Designing a nanobody against sporulation initiation phosphotransferase B

Sporulation initiation phosphotransferase B belongs to the phosphate relay that starts spore formation in Bacillaceae. The site considered here is mostly helical and mixes hydrophobic, polar and basic side chains.

Target sequence: MEEKDVINALRHARHDWLNIIQLIKANVALKRYDRIEDIIEKATQQAFCESRLSSLYVTKVEYYLLTYHWNQHPVQLELEVVGEPFSLKHEEDRLFRLCQAVLEKLNDTCTEDAEHNVLISFLFNEKSCHITFDFHGVMKMNEDEWKTLAPFNLQVEEFHEHECLLSASFWKK

Starting nanobody: EVQLVESGGGLVQAGESLRLSCAASGSMSRFNAMGWYRQPPGKQREGVAAIFNNGETEYAESVKGRFAISKANAKNTVYLQMNSLRPEDTAVYYCKVSVGLRDYWGQGTQVTVSS

Computed backbone of the complex, before any changes:
């Protein structure tokens, strides 16, 4: 890793911290102390999520998801890790290709005149991880267009005009 | 260095509306937060409304539902639409923008609401 790449990562991290600080400062000035508690909780949960994601041992996936916001995308990304994580290293390439394929398709087919977000959840139990993609926004595609991702065993759980819920399962080795 | 120029203040009767404008030097993409503050006669300056890069807005309870903050990125301008004005809204209104930890303030524009 070149020193330029490290400095660039530090610059992005500093920008993210400053945005949180400015949001807190604004709500102090507005005397919205209930909002400040919510902001702190959300920032704390995000930091723990990033730490827990490392326990999956999927470096390519971790890098891809954590640096996603460094570039502008029509679809905004949120992450969560629920339960006790275990290693998915043996599935790293499949998981990376799945995340990449879903995010690229969402970004390529969403309309420009709406707000779009996706929550990617890694839901762990003792033997498996269920990965869900909960999309809210407007897409120019139908349910059948997700069939090109059948090799990943991607299931369409819900498909509505402004919401799409997809899932896939990965198992402990 | 950011320069801010407020306009649109004036004298109005209770119940009327005003729209304040704040023109900023440079690109609005640089700003983490933008907002309006006011200083009533003989009182401390207080926050009125804020708008962030992602378009989210926050309001003081005393103006919620009556005031609306917005921005026009192409014009580097932040607006405050003030409806249903009351005598207690009388104040000097200041625009503020933030770049990182640095705050930049406008000179202020007077709003006076007569009963």
């Amino acid at each position: 890793m070149e020193e330029k790449d490290v400095i660039n990562a530090l610059r992005h991290a500093r920008h993210d911290w400053l945005n949180i600080i400015q949001l807190i400062k604004a709500n102090v000035a507005l005397k919205r102390y209930d909002r400040i508690e919510d902001i702190i909780e959300k920032a704390t949960q995000q930091a723990f999520c990033e730490s827990r994601l490392s326990s999956l041992y999927v470096t390519k996936v971790e890098y891809y998801l954590l640096t996603y916001h460094w570039n502008q995308h029509p679809v905004q990304l949120e992450l969560e890790v629920v339960g006790e994580p275990f290693s998915l290293k043996h599935e790293e390439d499949r998981l990376f290709r799945l995340c990449q394929a879903v995010l690229e398709k969402l970004n390529d087919t969403c309309t420009e005149d709406a707000e779009h977000n996706v929550l990617i959840s890694f839901l762990f139990n003792e033997k498996s991880c269920h990965i869900t993609f909960d999309f809210h926004g407007v897409m120019k595609m139908n349910e059948d267009e997700w069939k090109t991702l059948a090799p990943f065993n991607l299931q369409v759980e819900e498909f509505h005009e402004h919401e799409c819920l997809l899932s896939a399962s990965f198992w402990k080795k | 260095e950011v320069q801010l120029v407020e306009s649109g203040g004036g004298l109005v009767q209770a119940g009327e509306s005003l729209r304040l404008s704040c023109a900023a030097s440079g690109s609005m993409s640089r700003f983490n937060a933008m907002g309006w503050y006011r200083q009533p006669p003989g009182k401390q300056r207080e926050g009125v409304a804020a708008i962030f890069n992602n378009g989210e807005t926050e309001y003081a309870e005393s103006v919620k539902g009556r005031f609306a903050i917005s921005k026009a990125n192409a014009k580097n301008t932040v607006y405050l639409q003030m409806n249903s004005l009351r005598p207690e809204d009388t104040a000097v209104y200041y625009c503020k923008v933030s770049v990182g930890l640095r705050d930049y303030w406008g000179q202020g524009t007077q709003v006076t609401v007569s009963s």

Numbering is sequential along each chain, with no antibody scheme. All structures and binding effects are computed rather than measured. Each variant is made from, and compared with, the best design so far, called the parent.

What does Phe52Leu + Glu58Gln + Ser98Asn do to the starting nanobody? Computed binding goes down. CDR2 gives up an aromatic ring and a negative charge, but neither design has a reliable placement on the target, so contacts cannot explain the drop.

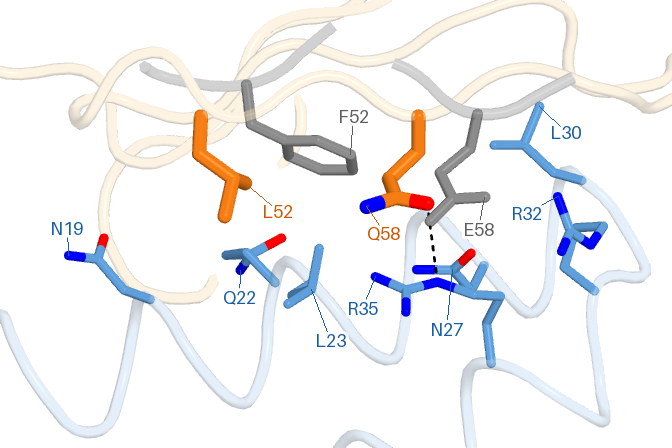
Glu58Gln and Phe52Leu with target Leu23, Asn27 and Arg35, showing old side chains in gray, new ones in orange and target residues in blue. Dashes in these pictures mark polar contacts in a single prediction; the text counts only contacts that most of the models share.

How does Phe52Tyr + Ser98Asp + Asp103Ile fare? It is predicted to destabilize the complex. The binder's ring gains a hydroxyl and an acid shifts along CDR3, while the pose stays uncertain.

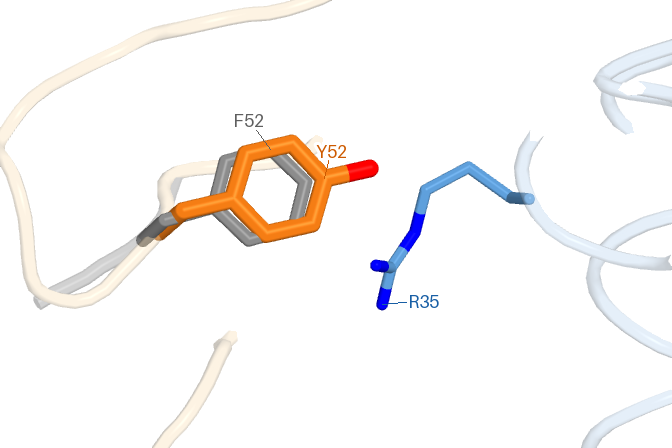
Phe52Tyr with target Arg35, the parent overlaid on the variant's pose.

What if only CDR3 changes, through Ser98Asn + Gly100Asp + Leu101Ile + Asp103Phe? Computed binding falls again. An acid replaces the loop's flexible glycine and a ring replaces its original aspartate, with no dependable contacts to interpret.

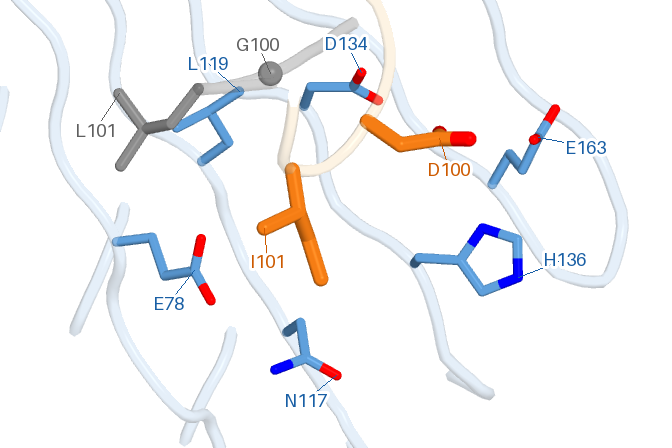
Gly100Asp and Leu101Ile with target Asn117, Leu119 and His136, the parent overlaid on the variant's pose.

Where does Asn32Thr + Phe52Leu + Gly100Gln + Asp103Leu lead? The predicted complex is less stable. All three binding loops change, yet the nanobody finds no settled position.

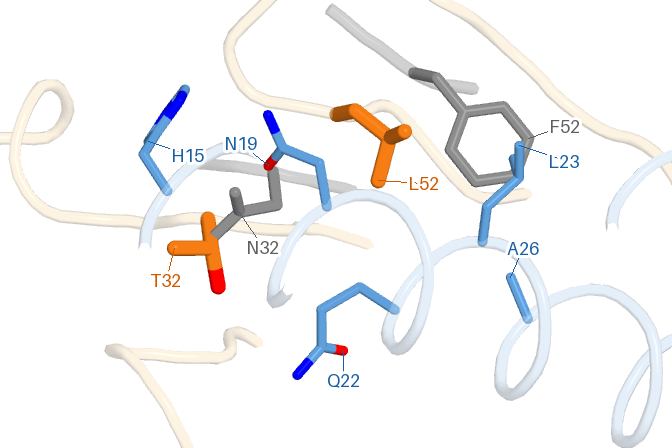
Phe52Leu and Asn32Thr with target Asn19, Gln22 and Leu23.

Does Asn32Asp + Leu101Thr make a difference? Computed binding stays about level. CDR1 gains a charge and CDR3 becomes more polar, but the pose remains unresolved, and the starting design is still the parent.

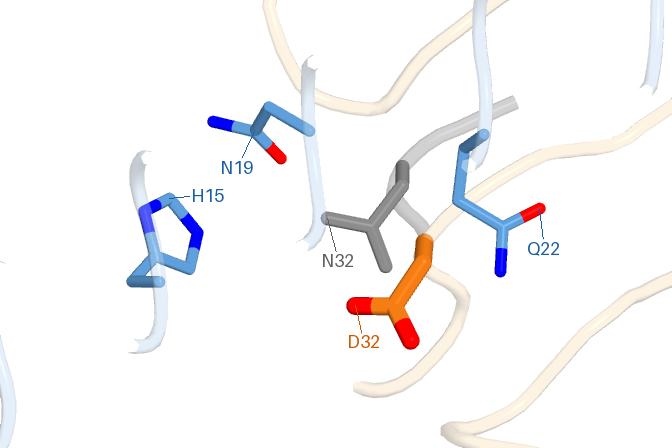
Asn32Asp with target His15, Asn19 and Gln22.

What comes of Ala33Val + Phe52Tyr + Glu58Asp + Gly100Arg? Computed binding goes up, and this variant becomes the parent. A credible pose now appears, in which binder Val33 rests against target Gln22. Binder Tyr52 lies against target Leu23 and hydrogen-bonds to Asn27, a pair of neighbors well suited to a ring with a polar tip. The binder's Asp58 forms a salt bridge with target Arg35, and its Arg100 makes a backbone hydrogen bond to target Gln22.

No single mutation can take the credit. Phe52Tyr also appears in an earlier variant that loses ground, so it does not guarantee a gain.

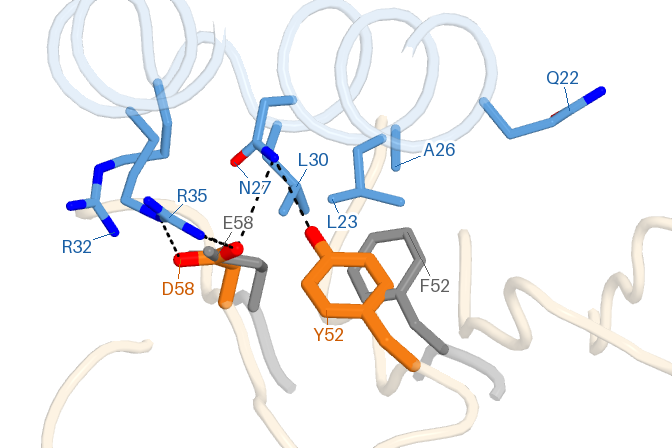
Glu58Asp and Phe52Tyr with target Leu23, Asn27, Arg32 and Arg35.

How does this parent respond to Tyr52Ser + Asn54Pro + Asp58Pro + Arg100Tyr? Computed binding drops sharply, and the pose becomes unreliable. Serine is probably too short to span target Leu23 and Asn27 as tyrosine does, and proline offers target Arg35 no charge. Two prolines may also distort CDR2.

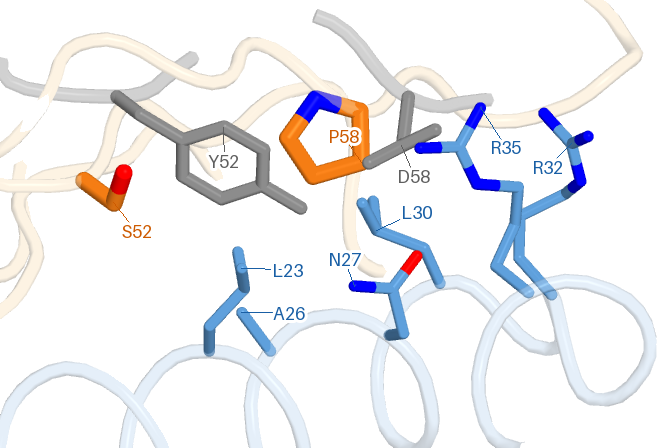
Asp58Pro and Tyr52Ser with target Leu23, Asn27 and Arg35.

What about Asn32Tyr + Val33Asn + Glu56Tyr + Tyr59Glu? These mutations are predicted to destabilize the complex greatly, and no clear pose survives. In the parent, binder Asn32 hydrogen-bonds to target Asn19 and joins binder Val33 against target Gln22, where a bulky ring and a polar replacement for valine may fit poorly. Binder Glu56 only grazes target Arg35, and binder Tyr59 bonds to target Arg32 through its backbone, but their replacement could matter too.

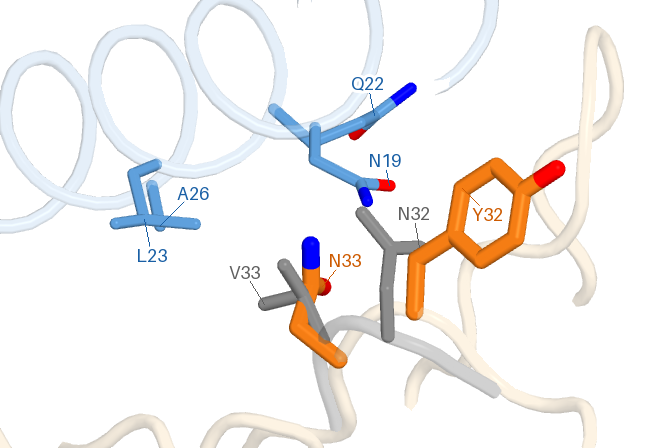
Asn32Tyr and Val33Asn with target Asn19, Gln22 and Leu23, the variant overlaid on the parent's pose.

Which way does Asn32Asp + Ala50Tyr + Asp103Glu go? Computed binding goes far down, and the placement is again uncertain. The parent's Ala50 sits at the edge of contact with target Ala26 and Leu30, so tyrosine may be too large. The subtler mutations could disturb the hydrogen bond from binder Asn32 to target Asn19 and the salt bridge from binder Asp103 to target Lys25.

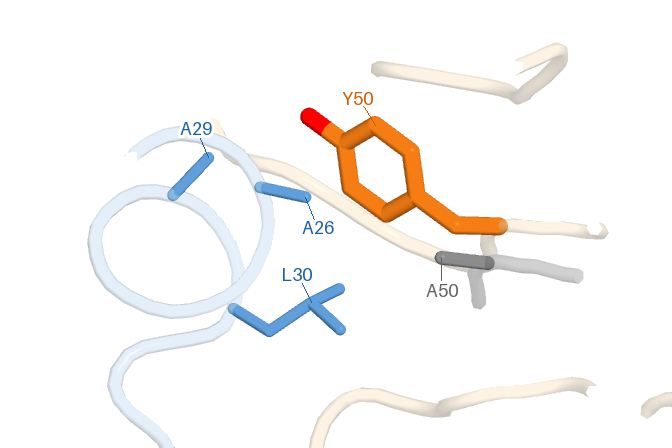
Ala50Tyr with target Ala26, Ala29 and Leu30.

What happens with Ser98Ala + Leu101Tyr? The pair is predicted to stabilize the complex and is carried forward. Binder Ala98 fits against target Gln22, which serine only brushes, while binder Tyr101 keeps leucine's contact with target Leu18. Elsewhere, binder Val33 reaches target Leu23, and binder Lys71 forms a salt bridge with target Glu115. Binder Asn32 eases away from target Gln22 and shifts its hydrogen bond to the backbone of target Asn19. Removing the serine hydroxyl may let the loops settle better, though the two mutations are not tested apart.

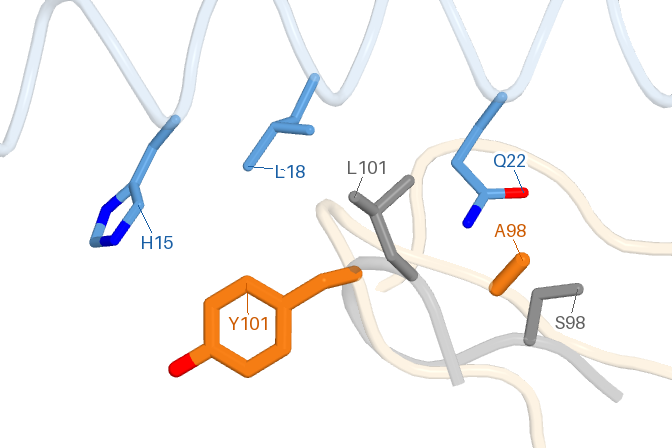
Leu101Tyr and Ser98Ala with target His15, Leu18 and Gln22.

And if both positions become valine, in Ala98Val + Tyr101Val? Computed binding falls steeply. The valines still meet target Gln22 and Leu18, but binder Asn32 loses its hold on target Asn19, and binder Val33 leaves target Leu23. New polar contacts with target Asn27 and Arg32 do not compensate. Valine branches close to the backbone, which may push the neighboring CDR1 out of place.

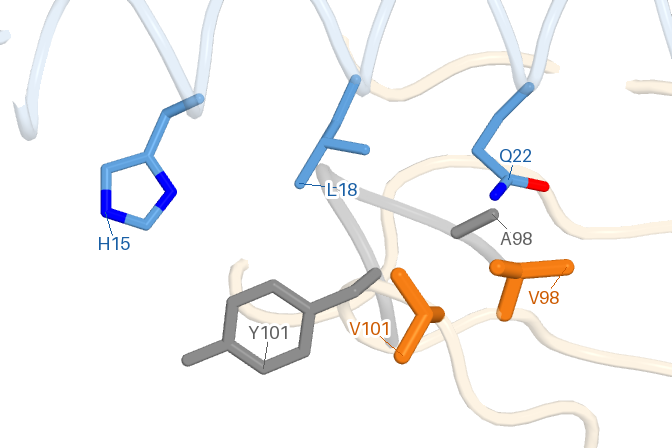
Tyr101Val and Ala98Val with target His15, Leu18 and Gln22.

What follows from Asn53Pro + Asn54Asp + Val99Ile + Arg100Gly? The set is predicted to destabilize the complex. The first three positions have only marginal contacts, whereas the parent's Arg100 lies against target His15 and hydrogen-bonds to it. Glycine keeps the backbone bond to target Gln22 but loses the contacts with His15 and Asn19, and binder Asp103 loses its own bond to target Gln22. A more flexible, less anchored CDR3 is a plausible cause.

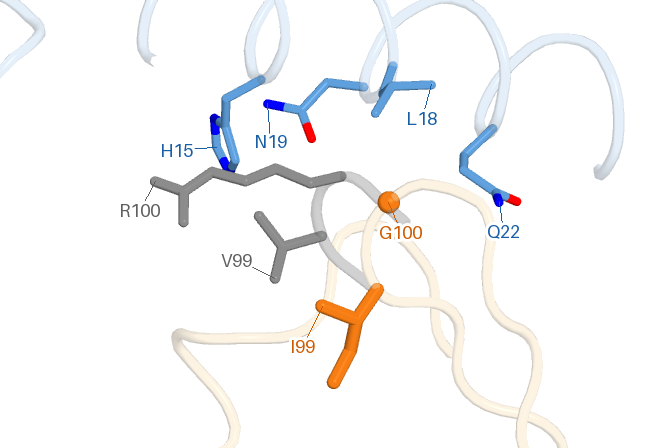
Arg100Gly and Val99Ile with target His15, Asn19 and Gln22.

How does Met28Ile + Ala50Ser + Tyr101Ala compare? Computed binding rises, making this the new parent. The contacts do not explain why. Binder Ile28 has no consistent partner, and binder Ser50 skims target Ala26 and Leu30 just as alanine does. Binder Ala101 touches target Leu18 more lightly than tyrosine, and the salt bridge to target Glu115 disappears. A large side chain at binder position 101 appears dispensable.

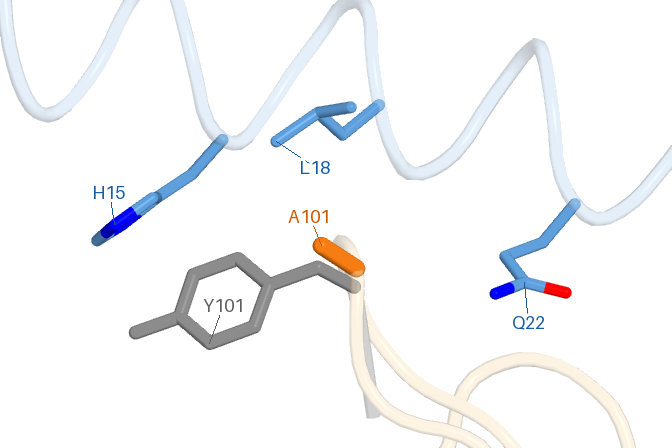
Tyr101Ala with target His15, Leu18 and Gln22.

What is the effect of Asn54Leu + Val99Ile + Arg100Asn + Arg102Gly? Computed binding goes down. Binder Asn100 preserves arginine's packing against target His15 and Leu18 and both its backbone bonds, and binder Leu54 adds contact with target Gln76. The contacts thus offer no clear reason, although removing two arginines changes the charge of CDR3, and glycine may loosen it.

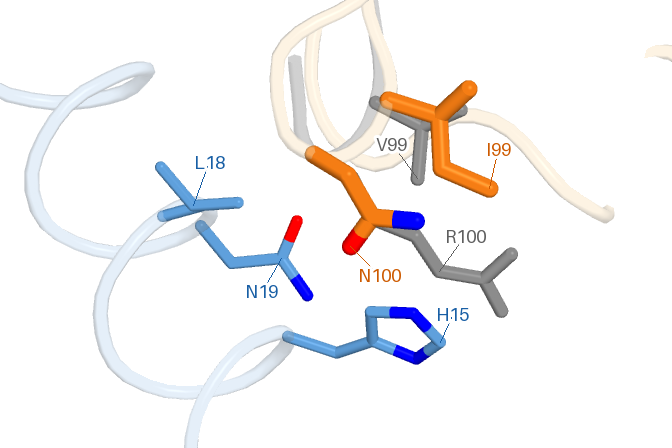
Arg100Asn and Val99Ile with target His15, Leu18 and Asn19.

What does Ser50Met + Tyr52Asn + Asn54Tyr + Arg100Gln bring? The prediction is a less stable complex. Binder Met50 now presses against target Ala26 and Leu30, binder Tyr54 meets target Gln76, and binder Gln100 retains arginine's contacts. However, binder Asn52 hardly reaches target Leu23 and lacks the bond to target Asn27. Losing Tyr52 may outweigh the binder's added contacts.

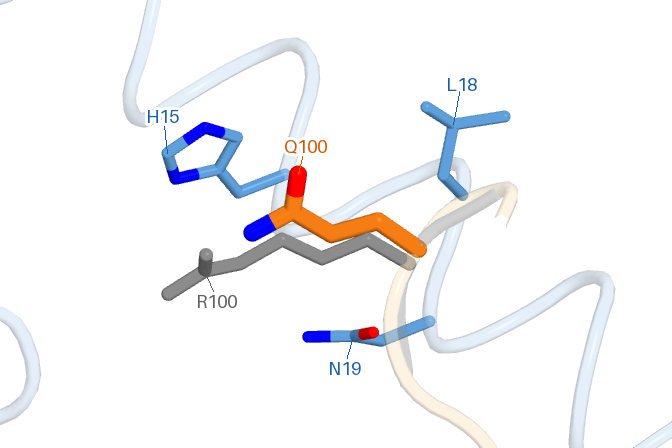
Arg100Gln with target His15, Leu18 and Asn19.

How does Tyr52Phe + Val99Ile + Arg100Glu + Ala101Leu turn out? It is predicted to destabilize the complex severely. Binder Phe52 still covers target Leu23 but has no hydroxyl for target Asn27. Binder Glu100 gains a salt bridge with target Arg14, and binder Leu101 meets target Leu18. Yet binder positions 32 and 100 both lose hydrogen bonds to target Asn19, and binder Ala98 comes away from target Gln22, suggesting that these central contacts matter more than the additions.

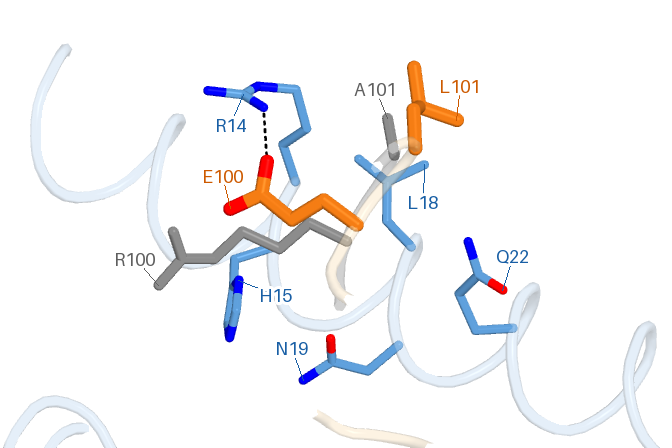
Arg100Glu and Ala101Leu with target Arg14, Leu18, Asn19 and Gln22.

The best design overall carries Met28Ile + Ala33Val + Ala50Ser + Phe52Tyr + Glu58Asp + Ser98Ala + Gly100Arg + Leu101Ala. Its computed binding is far above the starting nanobody's, and its interface is predicted with moderate confidence.

Final sequence: EVQLVESGGGLVQAGESLRLSCAASGSISRFNVMGWYRQPPGKQREGVASIYNNGETDYAESVKGRFAISKANAKNTVYLQMNSLRPEDTAVYYCKVAVRARDYWGQGTQVTVSS

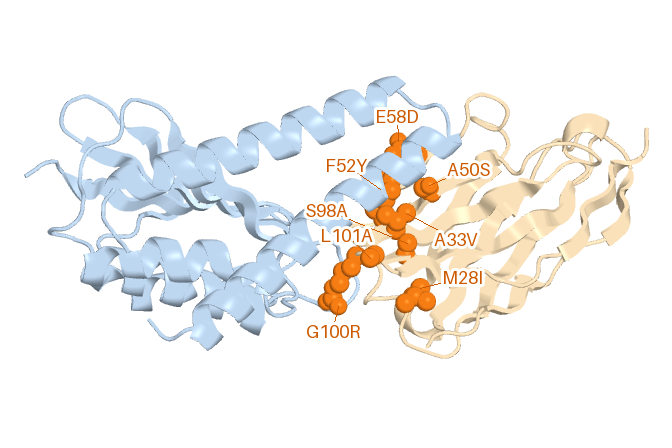
The whole final complex, with the target pale blue, the binder pale orange and the mutated side chains as orange spheres.

So what does this target want from a binder? Around target Asn19, Gln22 and Leu23, the predictions favor compact binder residues: Asn32 for hydrogen bonding, and Val33 and Ala98 for close packing. They favor tyrosine at binder position 52, serving both target Leu23 and Asn27, and arginine at 100, lying along target His15 and Leu18 while its backbone bonds to target Asn19 and Gln22. Acids suit the basic residues, with binder Asp58 facing target Arg32 and Arg35, and binder Asp103 facing target Lys25. The nanobody's framework adds Tyr37 and Gly47 against target Ala29.

The predictions disfavor variants that put bulk at binder positions 32 or 50, branch position 98, bring proline into CDR2 or isoleucine into position 99, or replace Tyr52 or Arg100. Because every variant combines mutations, each of these preferences remains an inference.